# Mutating an antibody Fv against a DUF6514 family protein

The target is a DUF6514 family protein from Eubacteriales: MLFNKVYVGEAVENTLQIQYFVIQRENFYGIGLEEATERGILCDYEYFTEEQEEALEVAKMLQQGSVTLTSMTEILDDYIQ

The starting antibody: VH: QVQLQESGPGLVKPSETLSLTCTVSGFIDDFQNSHWVRQAPGKGLEWLGVIDYEGESDYNTPFTSRLTISVDTSKNQFSLKLSSVTAADTAVYYCAREEFVSLAHWGQGTLVTVSS VL: EIVLTQSPDFQSVTPKEKVTITCRASQSILLQLHWYQQKPDQSPKLLIKHTNQLMSGIPSRFSGSGSGTDFTLTINSLEAEDAATYYCQQDFFYRRTFGQGTKLEIK

The predicted pose of the binder on its target:
């Protein structure tokens, strides 16, 4: 399913360029991280709320903390609990 | 490193269907969407539509009744069919691919002329 | 539909001068505004993504600014090779729209 991506910001961590998005599909909102690598773009997308404002807040926190793909799932699992 | 190339007939008769294929090569990320954009001679860029890896598509409003975009992931190809063409559909057709949402990768374009 | 209106439609400019092109959106698009350069008989080339992120390989004389509805592309010291048509493009929803284009010529 096609989904909307709203750019929130970027970070550089250990030479990785990371882009942070709020993602939307129908009434569901979540987080998208995209990392540029030598061999392409690695992505992870996680829906977790029906509130856009909550997704924006979480995306800003992830961006400000320079969260990477390897730590995103653990952080979101802790947040959702 | 992603490369795109359009292919298909350069001449199409009025009322027929325009059909183009875009072949994607290089390192390919399934989460990046693929687009068609056209440009009539001397005019600006016009977005036609988008397709995802799973084959879900969406079209610019004027084209919803005539446009079909499809994907063949086994060949790394996506295609465009525009039915019932007129001279107004004469344009250079570009395929493009997303990187960080933006249309960062473009084919070189192919001119399609609609003429009797 | 989100309409993008560029200004000016056409500008003839002298090398080394500063050039400013504006793009106004019919509604807020936050930072989801991108700039493309198209030279004659060539594909569009992405110059700047997300308002102000310069693409790799693009000369630093290019810059972008703005937010919401008002956006600007600036070329600080025009080079002859910058003669081209420039388009803004939004993707606030995944349905893209382009501005009508701004053609720059060298005087």
């Amino acid at each position: 399913m096609l989904f909307n991506k709203v750019y929130v910001g970027e970070a550089v961590e250990n030479t990785l360029q990371i882009q942070y998005f709020v993602i939307q599909r129908e009434n569901f909102y979540g987080i998208g991280l995209e990392e540029a690598t030598e061999r392409g773009i690695l992505c992870d997308y996680e829906y977790f709320t029906e509130e856009q404002e909550e997704a924006l807040e979480v995306a800003k926190m992830l961006q400000q903390g320079s969260v990477t793909l390897t730590s995103m799932t653990e952080i979101l699992d802790d947040y959702i609990q | 490193q992603v490369q795109l190339q359009e292919s298909g007939p350069g001449l199409v008769k009025p009322s027929e269907t325009l059909s183009l294929t875009c072949t994607v090569s290089g390192f390919i990320d399934d989460f990046q969407n693929s687009h068609w954009v056209r440009q009539a001679p001397g005019k600006g860029l016009e977005w036609l539509g988008v397709i995802d890896y799973e084959g879900e598509s969406d079209y610019n409003t004027p084209f919803t009744s005539r446009l079909t975009i499809s994907v063949d992931t086994s060949k790394n190809q996506f295609s465009l069919k525009l039915s019932s063409v007129t001279a107004a559909d004469t344009a250079v057709y570009y395929c493009a691919r997303e990187e960080f949402v933006s249309l960062a990768h473009w084919g070189q374009g192919t001119l399609v002329t609609v003429s009797s | 539909e989100i309409v993008l209106t560029q200004s000016p439609d056409f500008q003839s400019v002298t090398p080394k001068e500063k050039v400013t092109i504006t793009c106004r959106a019919s509604q807020s698009i936050l930072l989801q505004l991108h700039w493309y350069q198209q030279k004659p008989d060539q594909s569009p080339k992405l110059l700047i993504k997300h308002t102000n992120q310069l693409m790799s390989g693009i000369p630093s004389r290019f810059s972008g600014s703005g937010s919401g509805t008002d956006f600007t592309l600036t070329i600080n010291s025009l080079e002859a090779e910058d003669a081209a048509t420039y388009y803004c493009q939004q993707d606030f929803f995944y349905r893209r729209t382009f501005g009508q284009g701004t053609k720059l010529e060298i005087k």

The site consists mainly of the target's N-terminus and strands. VH CDR2 meets target Met1 and Leu2, the VL loops follow target residues 2 to 7, and VH Phe100 rests against target Gln19, Glu34, Ala36 and Ile41. Antibody residues are marked VH or VL, and numbering is sequential along each chain.

All structures and effects on binding here are a prediction model's presumably sensible guesses, not measurements. Each step mutates the parent sequence, the best design so far.

## Step 1: VH Val101 to Asn

Q: What does a polar side chain do at this CDR3 position?

A: Predicted binding is improved, and the mutation is kept. Valine lies against target Lys5 and Phe21. Asparagine stays against Lys5 and hydrogen-bonds to its backbone, while VL His50 picks up the Phe21 contact. These gains apparently outweigh a lost backbone hydrogen bond from VL Tyr94 to target Asn4.

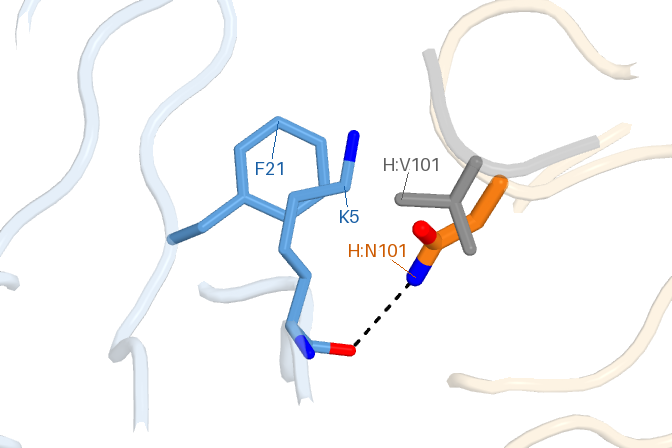
VH Val101 to Asn, with the old side chain gray, the new one orange, and target Lys5 and Phe21 blue. The close-ups each come from a single predicted structure, whose polar contacts are dashed; the text goes by what most predictions agree on, which may be fewer bonds.

## Step 2: VL Leu30 to Tyr

Q: How does tyrosine fare here in CDR1?

A: Predicted binding is essentially unchanged, so the parent sequence stays. Leucine only grazes target Val6 and tyrosine finds no lasting contact, which suggests little is lost or gained.

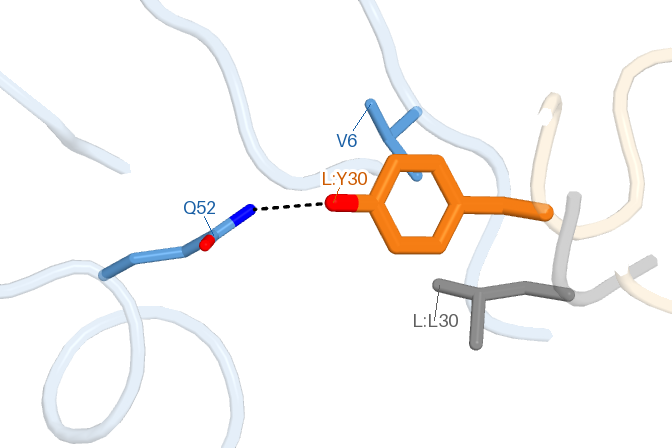
VL Leu30 to Tyr, with target Val6 and Gln52.

## Step 3: VH Phe31 to Asn

Q: What happens when this ring gives way to a small amide?

A: The mutation is predicted to be tolerated, but is not carried forward. Both side chains sit against target Cys43, so that contact seems not to require a ring.

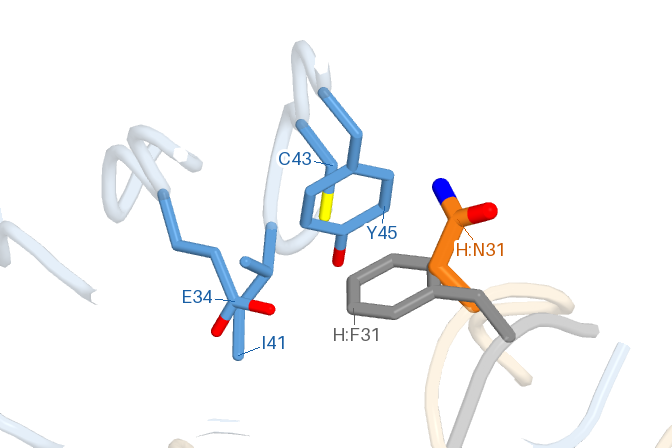
VH Phe31 to Asn, with target Glu34, Ile41, Cys43 and Tyr45.

## Step 4: VL Leu31 to Ser and VL Phe93 to Val

Q: What comes of shrinking both side chains?

A: The variant is predicted to bind more weakly and is set aside. VL Leu31 lies against target Tyr7, which serine hardly reaches. VL residue 93 only brushes target Asn4 either way. Lost hydrophobic packing on Tyr7 is a plausible cause, though neither mutation is tested alone.

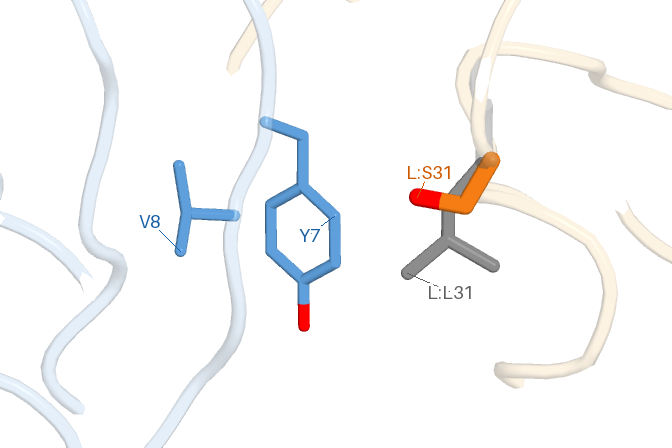
VL Leu31 to Ser, with target Tyr7 and Val8.

## Step 5: VH Phe31 to Asp and VH Glu56 to Lys

Q: How do these changes of charge play out?

A: The predicted effect is negative, and neither is kept. Aspartate preserves the contact with target Cys43. Lysine still touches target Leu2 but lacks glutamate's hydrogen bond to its backbone. That loss may matter, since a lysine side chain cannot accept such a bond, but the aspartate could also contribute.

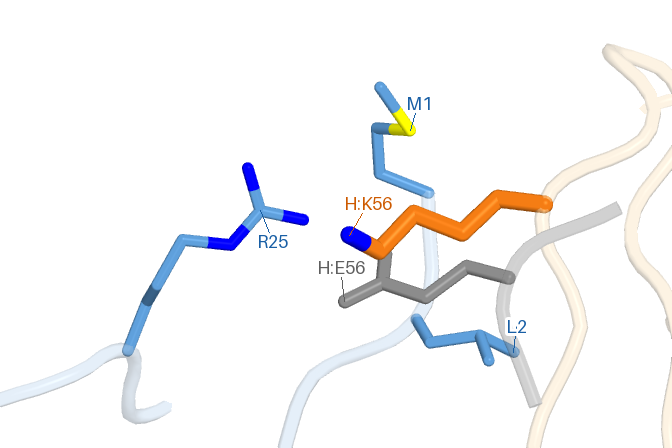
VH Glu56 to Lys, with target Met1, Leu2 and Arg25.

## Step 6: VH Asp52 to Tyr

Q: What if an aromatic residue replaces this acid?

A: Predicted binding is sharply reduced, so aspartate stays. It nestles against target Met1 and Leu2 and hydrogen-bonds to their backbone. With tyrosine, the model cannot place the antibody reliably. The bulky ring probably cannot reproduce that close polar fit.

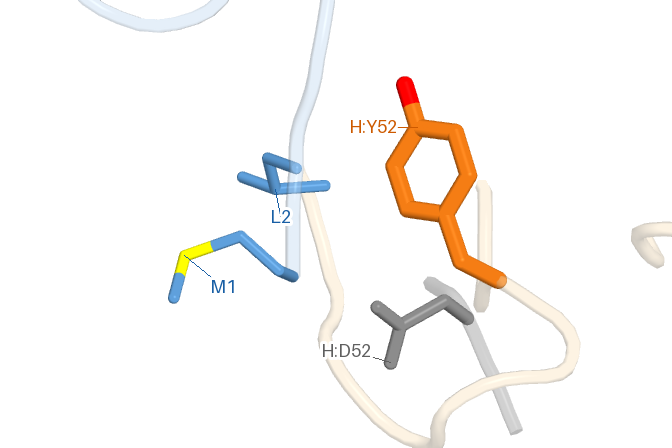
VH Asp52 to Tyr, with target Met1 and Leu2.

## Step 7: VH Glu54 to Ala

Q: What is the effect of removing a nearby acid?

A: By the model, the variant is about as likely to bind, and the parent sequence stands. Glutamate makes only glancing contact with target Met1, and alanine has no stable partner, so this side chain appears to contribute little here.

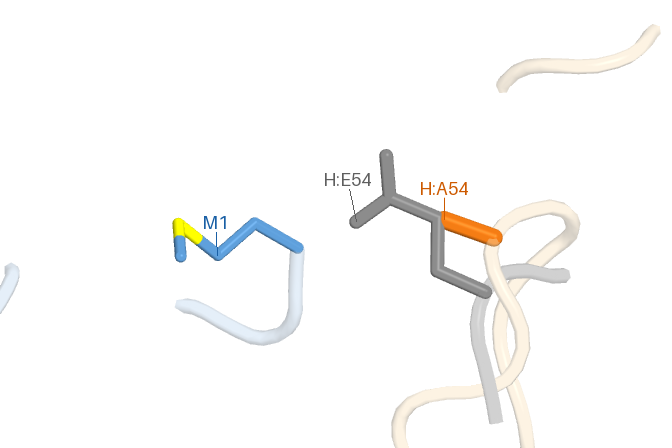
VH Glu54 to Ala, with target Met1.

## Step 8: VL Gln32 to Asn

Q: What does shortening this amide by one carbon do?

A: The variant is predicted to bind more tightly and becomes the parent sequence. Asparagine retains the packing against target Val6 and Tyr7 and the hydrogen bond to the Tyr7 backbone, but drops the one to Lys5. VL Tyr94 regains its backbone bond to target Asn4 while leaving Phe3, and VL Gln53 loses its packing against target Tyr7. The shorter amide may seat the loops better, though these mixed changes give no clear explanation.

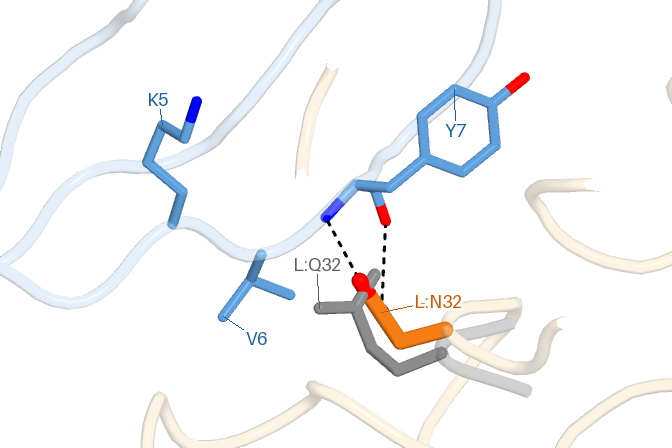
VL Gln32 to Asn, with target Lys5, Val6 and Tyr7.

## Step 9: VL His50 to Thr

Q: How does threonine compare with histidine in CDR2?

A: It is predicted to be very damaging and is not adopted. Histidine contacts target Tyr7 and Phe21 and hydrogen-bonds to Gln19, whereas threonine keeps only Tyr7. VH Phe100 also loses target Gln19 and Glu34, and VL Gln53 loses target Glu10. A ring that can both pack and hydrogen-bond seems to suit this mixed aromatic and polar patch.

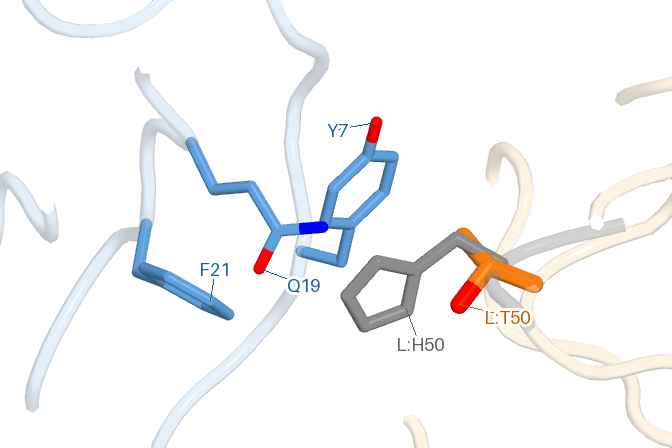
VL His50 to Thr, with target Tyr7, Gln19 and Phe21.

## Step 10: VL Asn32 to Val and VL His50 to Ile

Q: What happens with branched hydrophobic residues at both positions?

A: The model finds binding far less likely, and the parent sequence stays. It gives no dependable arrangement of the complex, so the new contacts are unknown. Neither side chain can form the original hydrogen bonds to the target's Tyr7 backbone and Gln19, which may explain the result.

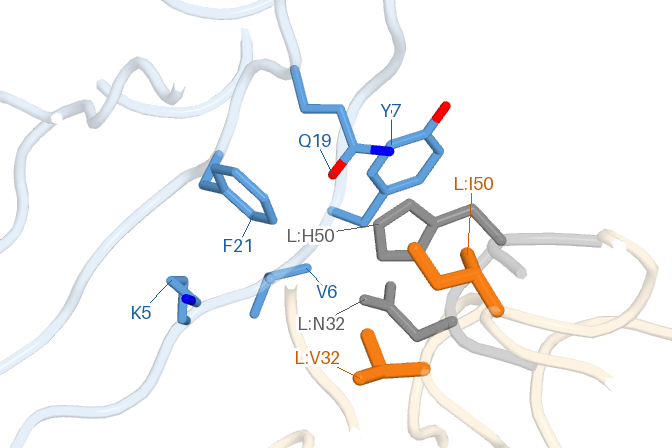
VL Asn32 to Val and VL His50 to Ile, with target Lys5, Val6, Tyr7, Gln19 and Phe21.

## Step 11: VL Gln53 to Thr

Q: What does a shorter polar residue do here?

A: The predicted effect is about neutral, and glutamine is retained. It hydrogen-bonds to target Tyr7 and Gln19 and leans on Glu10, while threonine merely skims Glu10. The contacts do not explain why losing these bonds costs so little.

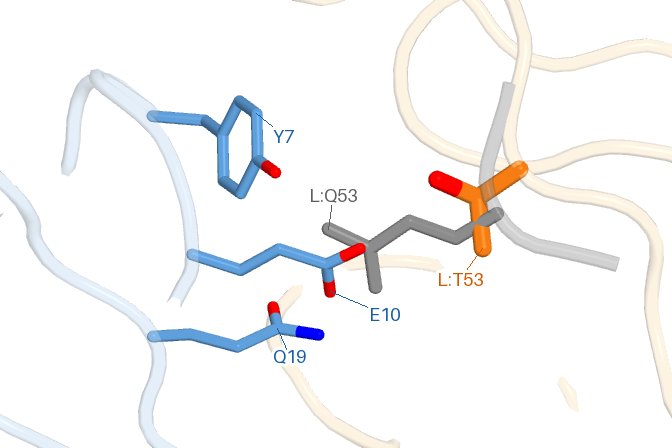
VL Gln53 to Thr, with target Tyr7, Glu10 and Gln19.

## Step 12: VH Asp52 to Leu and VL Tyr94 to Trp

Q: How does this more hydrophobic pair fare?

A: Predicted binding is greatly reduced, and both mutations are discarded. Leucine touches target Leu2 but gives up aspartate's bonds to the Met1 and Leu2 backbone. Tryptophan meets target Gln24 instead of Asn4, whose hydrogen bond passes to the VL Phe93 backbone. VH Val50 and VH Glu54 also lose their hold on the target's N-terminus. The interface appears to shift, and either mutation could be responsible.

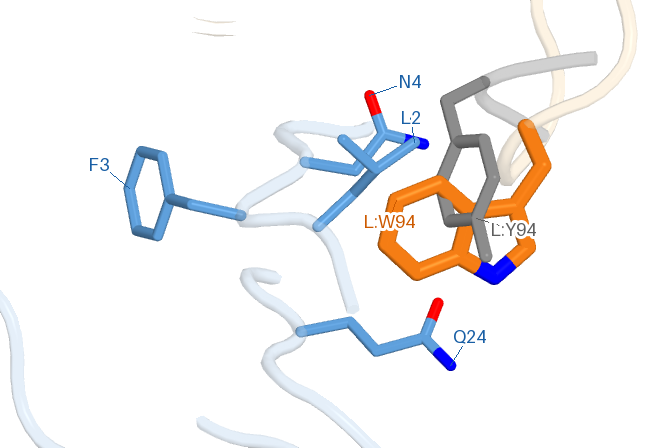
VL Tyr94 to Trp, with the old binder laid onto the new pose beside target Leu2, Phe3, Asn4 and Gln24.

## Step 13: VL Asn32 to Leu and VL His50 to Val

Q: What about a different aliphatic pairing at these positions?

A: The predicted effect is strongly negative, leaving the parent sequence in place. As in step 10, the model settles on no trustworthy complex. Removing the polar groups that bond to the target's Tyr7 backbone and Gln19 is again a likely cause, though losing VL His50 might suffice, given step 9.

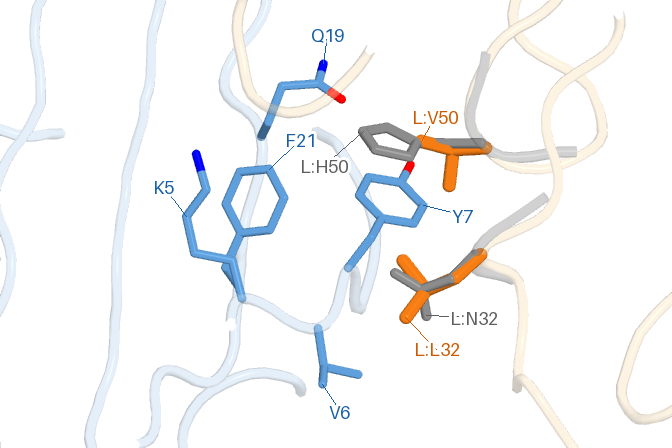
VL Asn32 to Leu and VL His50 to Val, laid onto the earlier design's pose beside target Lys5, Val6, Tyr7, Gln19 and Phe21.

## Step 14: VH Glu56 to Asp and VL Phe93 to His

Q: What do a shorter acid and a more polar ring do together?

A: They are predicted to be advantageous, and both join the parent sequence. Glutamate touches target Leu2 and bonds to its backbone, whereas aspartate rests against Met1. Histidine, like phenylalanine, scarcely reaches target Asn4. A better fit at the target's N-terminus is possible, but the two effects cannot be separated.

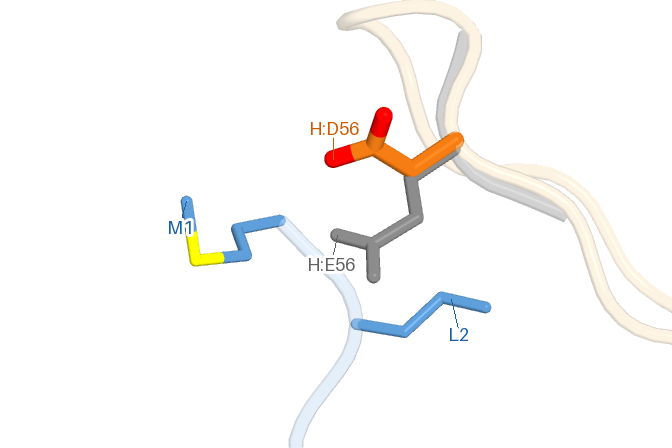
VH Glu56 to Asp, with target Met1 and Leu2.

## Step 15: VH Phe27 to Thr and VL Leu30 to Phe

Q: What if one CDR1 loses a ring and the other gains one?

A: Predicted binding is improved, and both mutations are kept. VL Phe30 settles against target Val6 and Leu56, which leucine only grazes. VH Thr27 trades packing on target Gly40 for faint contact with Arg39 and Gly40. Nearby, VH Asp29 gains target Ile41, while VH Phe31 leaves it for Tyr45 and a backbone hydrogen bond to Lys5. VH Phe100 loses packing on target Glu35, as does VL Asn32 on target Tyr7. The benefit could come from the new hydrophobic contact, the VH rearrangement or both.

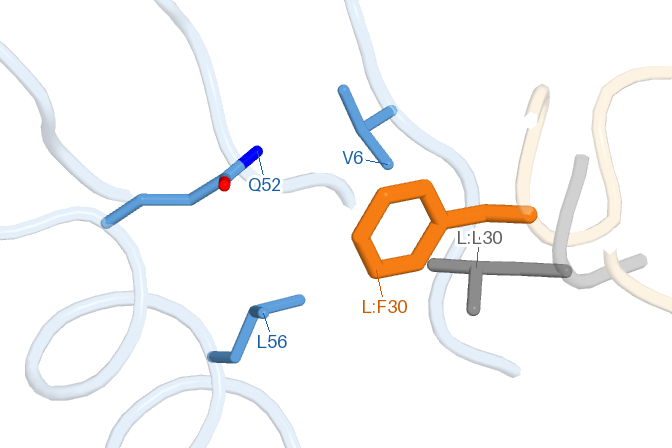
VL Leu30 to Phe, with target Val6, Gln52 and Leu56.

## The final design

The best design comes from step 15 and is predicted to bind far more tightly than the start. It carries VH Thr27, Asp56 and Asn101, and VL Phe30, Asn32 and His93.

Its sequence: VH: QVQLQESGPGLVKPSETLSLTCTVSGTIDDFQNSHWVRQAPGKGLEWLGVIDYEGDSDYNTPFTSRLTISVDTSKNQFSLKLSSVTAADTAVYYCAREEFNSLAHWGQGTLVTVSS VL: EIVLTQSPDFQSVTPKEKVTITCRASQSIFLNLHWYQQKPDQSPKLLIKHTNQLMSGIPSRFSGSGSGTDFTLTINSLEAEDAATYYCQQDFHYRRTFGQGTKLEIK

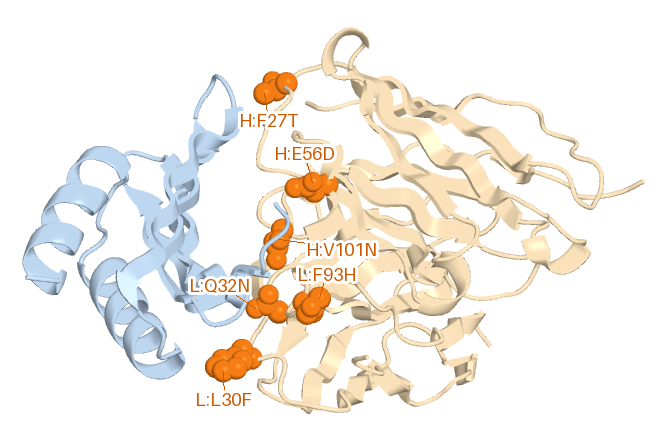
The whole final complex, with the target pale blue, the binder pale orange and side chains that differ from the start as orange spheres.

## What this target wants from a binder

The predictions favor short polar side chains that hydrogen-bond to the target's backbone: VH Asp52 at the target's N-terminus, VH Asn101 at target Lys5 and VL Asn32 at target Tyr7. They also favor VL His50, whose polar ring links target Tyr7, Gln19 and Phe21.

Around these, the modelled interface uses larger side chains: VH Phe100 on target Gln19, Glu34, Ala36 and Ile41, VL Tyr94 along target Leu2 to Asn4, and VL Leu31 on target Tyr7. VH Thr27, VH Asp56, VL Phe30 and VL His93 are favored only as members of pairs, and tyrosine at VL 30 brings no gain. VH 31, VH 54 and VL 53 tolerate the single substitutions tried.

The predictions argue most clearly against tyrosine at VH 52 and threonine at VL 50. Paired mutations also caution against leucine at VH 52 with tryptophan at VL 94, aliphatic residues at VL 32 and 50, smaller residues at VL 31 and 93, and lysine at VH 56 with aspartate at VH 31.